Side-chain changes in a minibinder against an Asticcacaulis WYL domain-containing protein

The target was a WYL domain-containing protein from Asticcacaulis.

Target sequence: MKNPDFNRSAPKPVAIARKNPTQVAKNRELALEALKGKVALNLTYEGTAIVAEVHTIGQTKTFRPAMLAFVNDAFRVLYFDEAFDVALSDTVSSAPREGFKAHARDFRKFDAVA

Starting binder: NFYYYFKNPAMFRESKRNYLRAFRRMLRRKGGEPGYEEVAALVRELDAAEDPKAADEIQNRIVRLVRRIRA

Co-folded model of the target and the binder:
Amino acid sequence: MKNPDFNRSAPKPVAIARKNPTQVAKNRELALEALKGKVALNLTYEGTAIVAEVHTIGQTKTFRPAMLAFVNDAFRVLYFDEAFDVALSDTVSSAPREGFKAHARDFRKFDAVA
Amino acid sequence: NFYYYFKNPAMFRESKRNYLRAFRRMLRRKGGEPGYEEVAALVRELDAAEDPKAADEIQNRIVRLVRRIRA
Repeated sequence: MKNPDFNRSAPKPVAIARKNPTQVAKNRELALEALKGKVALNLTYEGTAIVAEVHTIGQTKTFRPAMLAFVNDAFRVLYFDEAFDVALSDTVSSAPREGFKAHARDFRKFDAVA
Repeated sequence: NFYYYFKNPAMFRESKRNYLRAFRRMLRRKGGEPGYEEVAALVRELDAAEDPKAADEIQNRIVRLVRRIRA
């Protein structure tokens, strides 16, 4: 079987009213598939359907599981516990996009990078 | 990219289904456009692939071909 349990030891976030660890793990795994397979990720985020080109998967400095993604010509940090309807997209990803490494300072733990 | 799941057949099959779903949706939207006949052929090859290494190679070819068509 496998080995290291690298996916969760995050401290509790300050402002989150409710967490769903199964949802977070599933969203993270789909983002990892998208990153490695060079396809974009479809998701609903803050009530809007978006297409995200995954660049970093990890944990932010506020200890939240998240991804860095390129969305609508900009890099955004998207938290897995706020992502819904997550699936691989019918759009091939153009990651890595120029400038993404400047956002490394937003993360304390890096699980995968484009 | 199936490397991550090559040790677990059920996870490989699930990952393959995820990519097939995505690529078939792409073909429904773009399949009549020039060059996508070859994409469709590769998607059929991906569907038939039972070896994770072979599937990974086919999936990579699909992505590279689509990038070339869009370039």

All structures and binding effects described here were predicted by a model, and experiments might show something different.

1. The first step made Y5->L in binder helix 1, where the tyrosine hydrogen-bonded to target E29 and rested against E33. Predicted binding was much weaker than for the starting design, which remained the running best. The variant could not be placed reliably on the target. Leucine has neither a hydroxyl to offer a glutamate nor a broad ring, and either loss may have mattered.

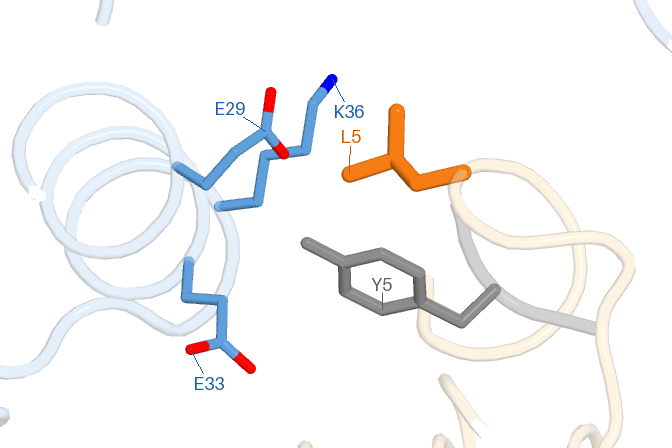
Y5->L overlaid on the earlier pose near target E29, E33 and K36, with the old side chain gray, the new one orange and target residues blue. Each close-up shows one of several predicted models, with close polar atoms joined by dashes; the text goes by what most predictions agree on, which may be fewer bonds.

2. F23->I changed a residue in binder helix 2 that lay against target V39. The result was a large predicted loss. No dependable binding pose emerged, perhaps because the shorter, beta-branched isoleucine could not cover the valine as the ring had.

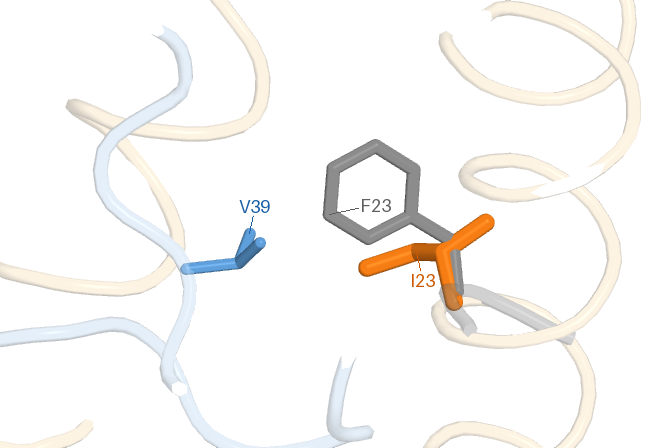
F23->I laid onto the earlier pose beside target V39.

3. F2->A/Y19->H combined changes in binder helices 1 and 2. F2 had no lasting target contact, whereas Y19 hydrogen-bonded to the backbone of target E33 and sat against G37, V39 and L88. The pair was predicted to be highly damaging. The new contacts were uncertain; Y19 was the likelier cause given its position, but this step did not separate the two changes.

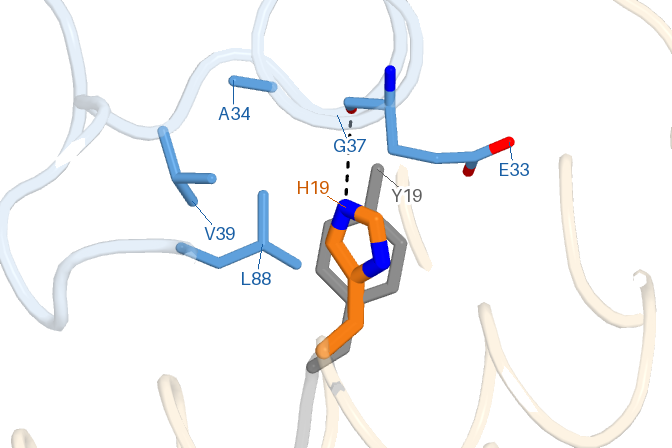
Y19->H among target E33, A34, G37, V39 and L88.

4. S15->T added a methyl group to a serine in binder helix 2 that hydrogen-bonded to target E33. Predicted binding was sharply reduced. T15 only grazed E33, suggesting that in these surroundings the branched side chain had trouble pointing its hydroxyl at the carboxylate.

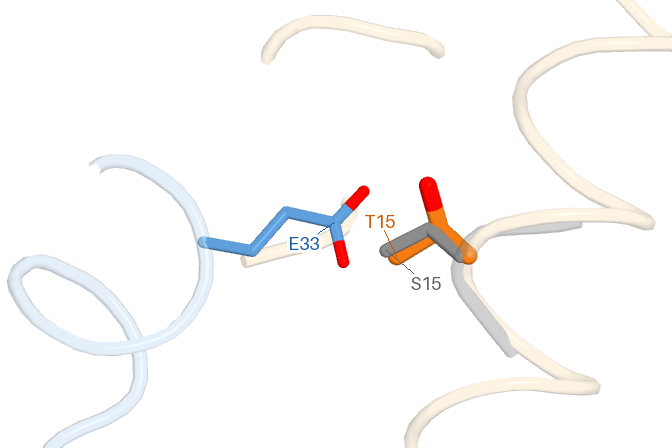
S15->T next to target E33.

5. S15->T/Y19->H altered two binder partners of target E33: S15 bonded to its side chain, and Y19 to its backbone while also touching G37, V39 and L88. The combination was expected to reduce affinity greatly. The model found no convincing arrangement for the complex, and the threonine apparently did not compensate for the smaller ring one helical turn away.

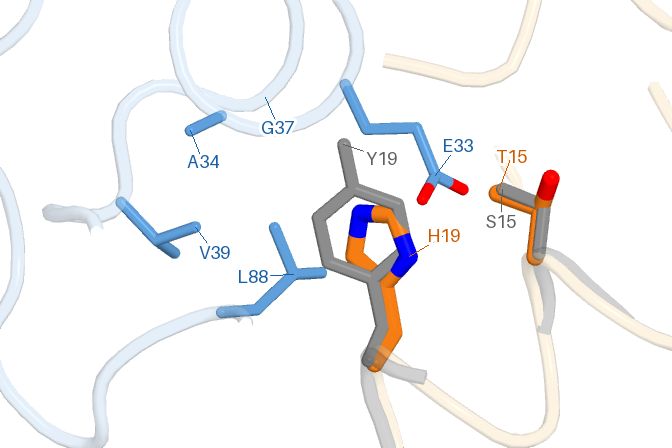
S15->T/Y19->H superimposed on the earlier pose, with target E33, G37, V39 and L88.

6. Q59->L, in binder helix 4, replaced a glutamine that leaned on target G37 and hydrogen-bonded to its backbone. Predicted binding was far weaker than for the running best. The binder's placement became uncertain. Leucine is similar in size but cannot form that hydrogen bond, so it may have left a polar backbone group without a partner.

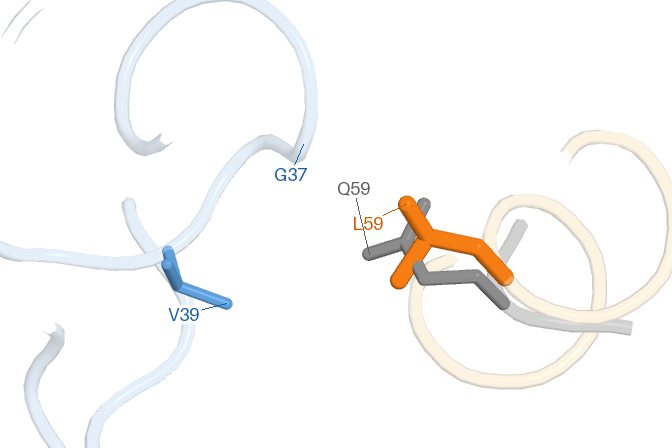
Q59->L near target G37 and V39.

7. Y19->L put an aliphatic side chain where the binder's tyrosine had reached the backbone of target E33 and covered G37, V39 and L88. A large predicted loss followed. With no trustworthy pose to inspect, the plausible reading was that hydrophobicity alone could not replace a flat ring tipped with a hydroxyl.

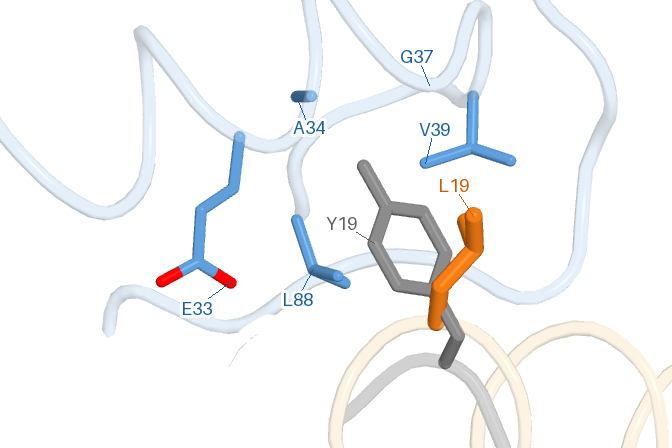
Y19->L with target E33, A34, G37, V39 and L88.

8. R25->W exchanged an arginine in binder helix 2 that lay alongside target D90. The change was predicted to be severely damaging. The binding mode was left unresolved; a rigid, bulky indole probably suited this acidic spot less well than a flexible, positively charged chain.

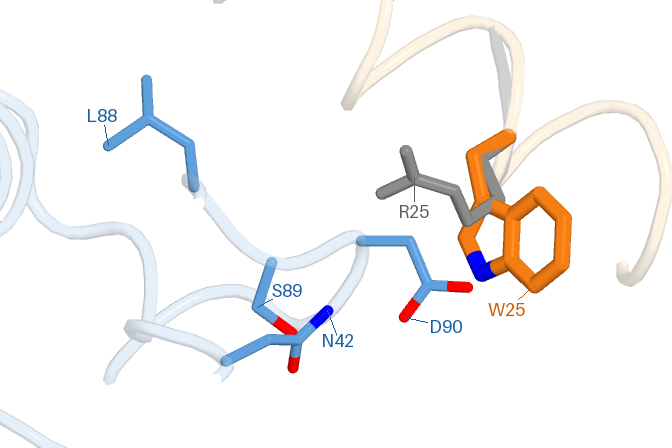
R25->W placed on the earlier pose near target N42, L88, S89 and D90.

9. Q59->F introduced an aromatic ring at the binder position that touched target G37 and bonded to its backbone. Predicted binding was greatly reduced. New contacts could not be assigned with confidence. As with leucine, the missing amide was a likely cause, and extra nonpolar surface did not seem to make up for it.

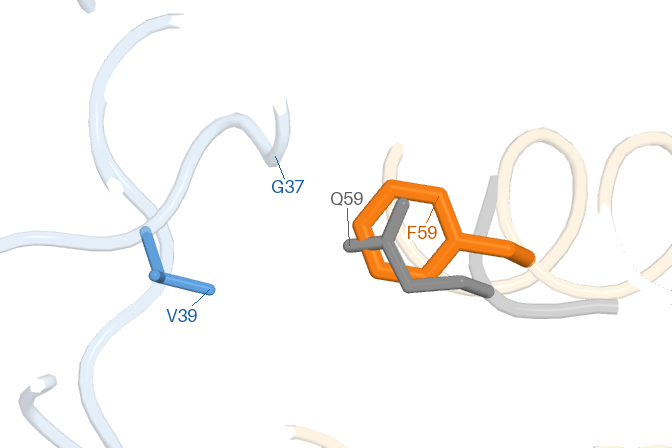
Q59->F beside target G37 and V39.

10. Y19->H/R28->A changed two residues in binder helix 2: the tyrosine facing target E33, G37, V39 and L88, and an arginine with no persistent target contact. Predicted binding was much weaker. The complex had no well-defined pose, and removing the arginine evidently did not offset the probable cost of replacing the tyrosine.

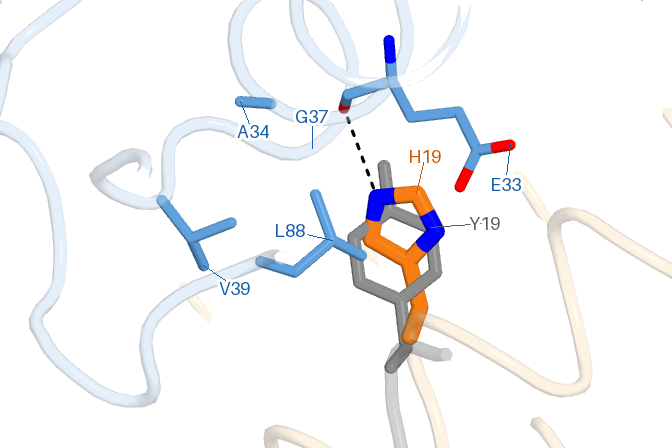
The Y19->H change facing target E33, G37, V39 and L88.

11. Q59->Y/R67->K altered binder helix 4, where Q59 bonded to the backbone of target G37, and R67 lay on V92 and bonded to the backbone of S93. Together they gave a large predicted loss. No reliable structure showed why. Tyrosine may have been too bulky near G37, or lysine a poor substitute for the guanidinium group, and neither change was tested alone.

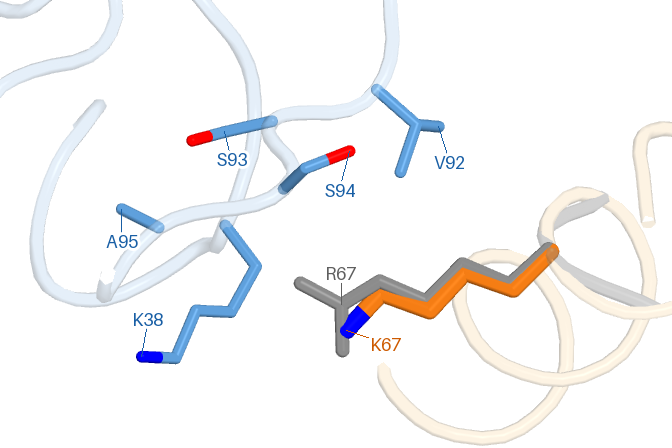
R67->K overlaid on the earlier pose with target K38, V92, S93, S94 and A95.

12. Y4->R/R29->Y replaced a tyrosine in binder helix 1 that only brushed target E29 and L32, and a helix 2 arginine that formed a salt bridge with target D90. This was expected to reduce affinity substantially. The variant's position on the target was doubtful, with the lost charge pair the more obvious suspect.

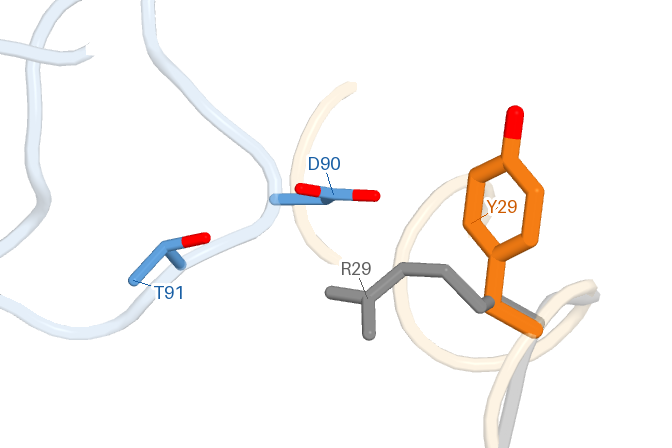
R29->Y laid onto the earlier pose beside target D90 and T91.

13. S15->T/N18->R changed two residues in binder helix 2 that both hydrogen-bonded to target E33, with N18 also touching L88. Predicted binding was improved, and both changes were carried forward in a new running best. R18 formed a salt bridge with E33 and lay against L30, E33 and L88, while T15 hydrogen-bonded to E33 and nestled against it. Elsewhere, binder R25 lost its contact with target D90. Arginine probably suited this site because its charged tip could pair with the glutamate while its long stem met the leucines. Since S15->T alone had been damaging, R18 appeared to make the difference, although it was never tried without T15.

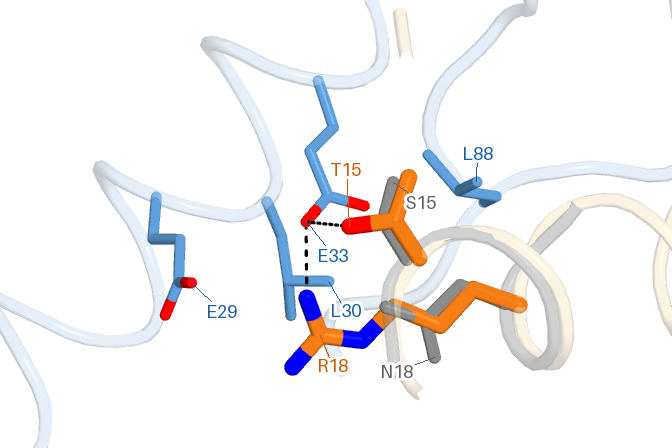
S15->T/N18->R with target E29, L30, E33 and L88.

14. N1->Q lengthened the binder's first residue, which sat in a loop against target K36. The change was predicted to be advantageous and joined S15->T/N18->R in the running best. Q1 also rested on K36, so the contacts at this position did not explain the gain. An extra methylene may simply have allowed an easier fit.

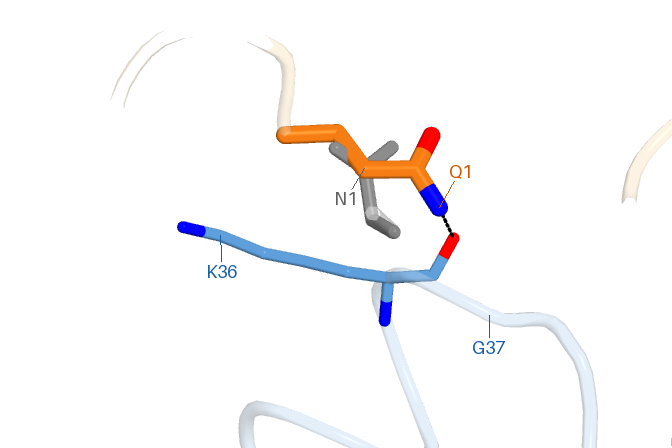
N1->Q near target K36 and G37, with the old binder laid onto the new pose.

15. A10->P/Y19->H changed binder helix 2 at an alanine without steady target contact and at the tyrosine, which by now hydrogen-bonded to the backbones of target E33 and G37 and lay against both residues, V39 and L88. Predicted binding fell far below that of the running best. No credible pose was obtained. Proline could have disturbed the helix, but its effect could not be separated from that of histidine.

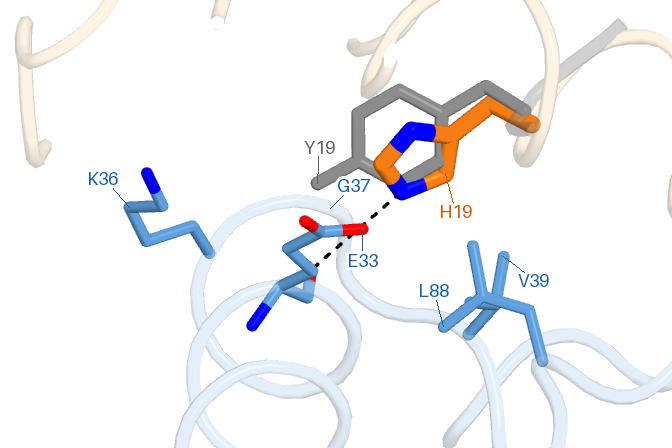
Y19->H surrounded by target E33, K36, G37, V39 and L88.

16. R29->Y, on its own, replaced the binder arginine that held target D90 through a salt bridge and a hydrogen bond to its backbone. The predicted loss was large. The model could not settle on a binding mode, plausibly because neutral tyrosine could not supply the charge pairing. This also suggested that R29->Y could have accounted for the result of step 12.

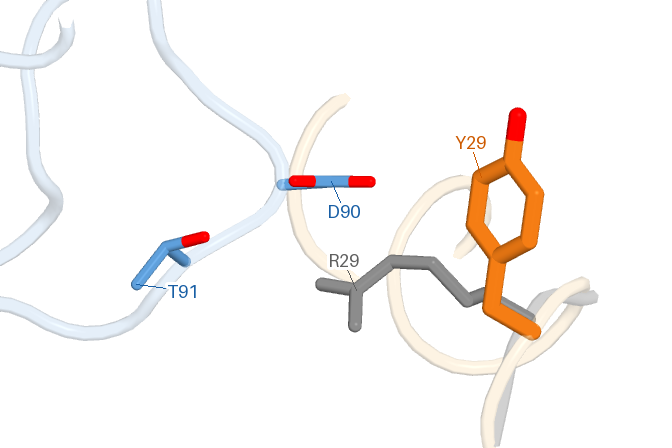
R29->Y superimposed on the earlier pose, with target D90 and T91.

17. R70->K changed an arginine in binder helix 4 that lay against target V92 and hydrogen-bonded to its backbone and to S94. Predicted binding was essentially unchanged, and the running best kept R70. K70 made only glancing contact with T91 and V92, which suggested that the arginine's hydrogen bonds contributed little overall.

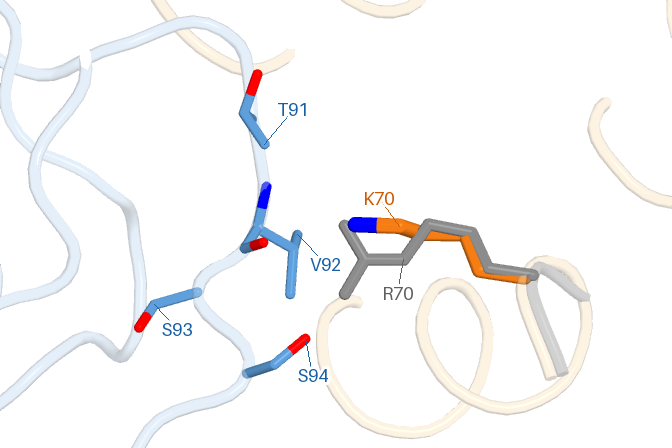
R70->K near target T91, V92, S93 and S94.

18. Y19->H was made alone, at the binder tyrosine that bonded to the backbones of target E33 and G37 and covered V39 and L88. It was predicted to be strongly damaging. The resulting pose was unreliable. Although histidine is aromatic and can form hydrogen bonds, it was probably too short to reach the backbone and too polar for the neighboring valine and leucine. This change could therefore have explained the losses in steps 3, 5, 10 and 15, without showing that its partners there were harmless.

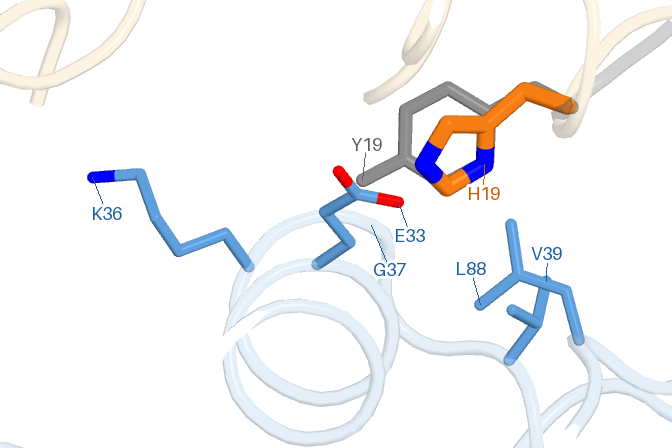
Y19->H beside target E33, K36, G37, V39 and L88.

The best design overall came from step 14 and carried N1->Q/S15->T/N18->R. Its predicted binding was much stronger than that of the starting design, and its interface was modelled with confidence.

Final binder: QFYYYFKNPAMFRETKRRYLRAFRRMLRRKGGEPGYEEVAALVRELDAAEDPKAADEIQNRIVRLVRRIRA

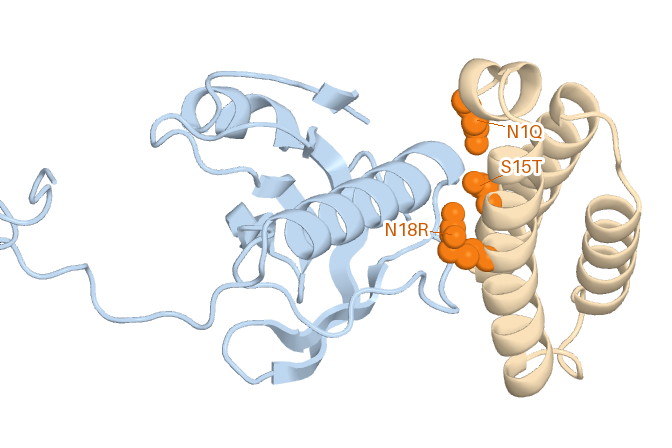
The whole final complex, with the target pale blue, the binder pale orange and the side chains from N1->Q/S15->T/N18->R as orange spheres.

The predictions favored a binder whose helix 2 placed aromatic rings between positive charges. Y19 and F23 covered the nonpolar patch around target V39, with the tyrosine also reaching the backbone of E33 and G37. On either side, binder R18 paired with target E33, and binder R29 with target D90. Threonine at position 15 was favored only in the company of R18, and glutamine was preferred to asparagine at position 1, beside target K36. On helix 4, the predictions favored the amide of Q59 against the backbone of target G37, while position 70 tolerated lysine as well as arginine. Binder M26 lay against target D90, V63 and V66 covered target V92, and R67 bonded to the backbone of target S93 and A95, but none of these was tested individually.

The changes to avoid, according to the predictions, were histidine or leucine at binder position 19, isoleucine at 23, tyrosine at 29, and leucine or phenylalanine at 59. Y5->L and R25->W also brought large predicted losses in the starting design, so both positions deserve caution even though neither was among the final contacts.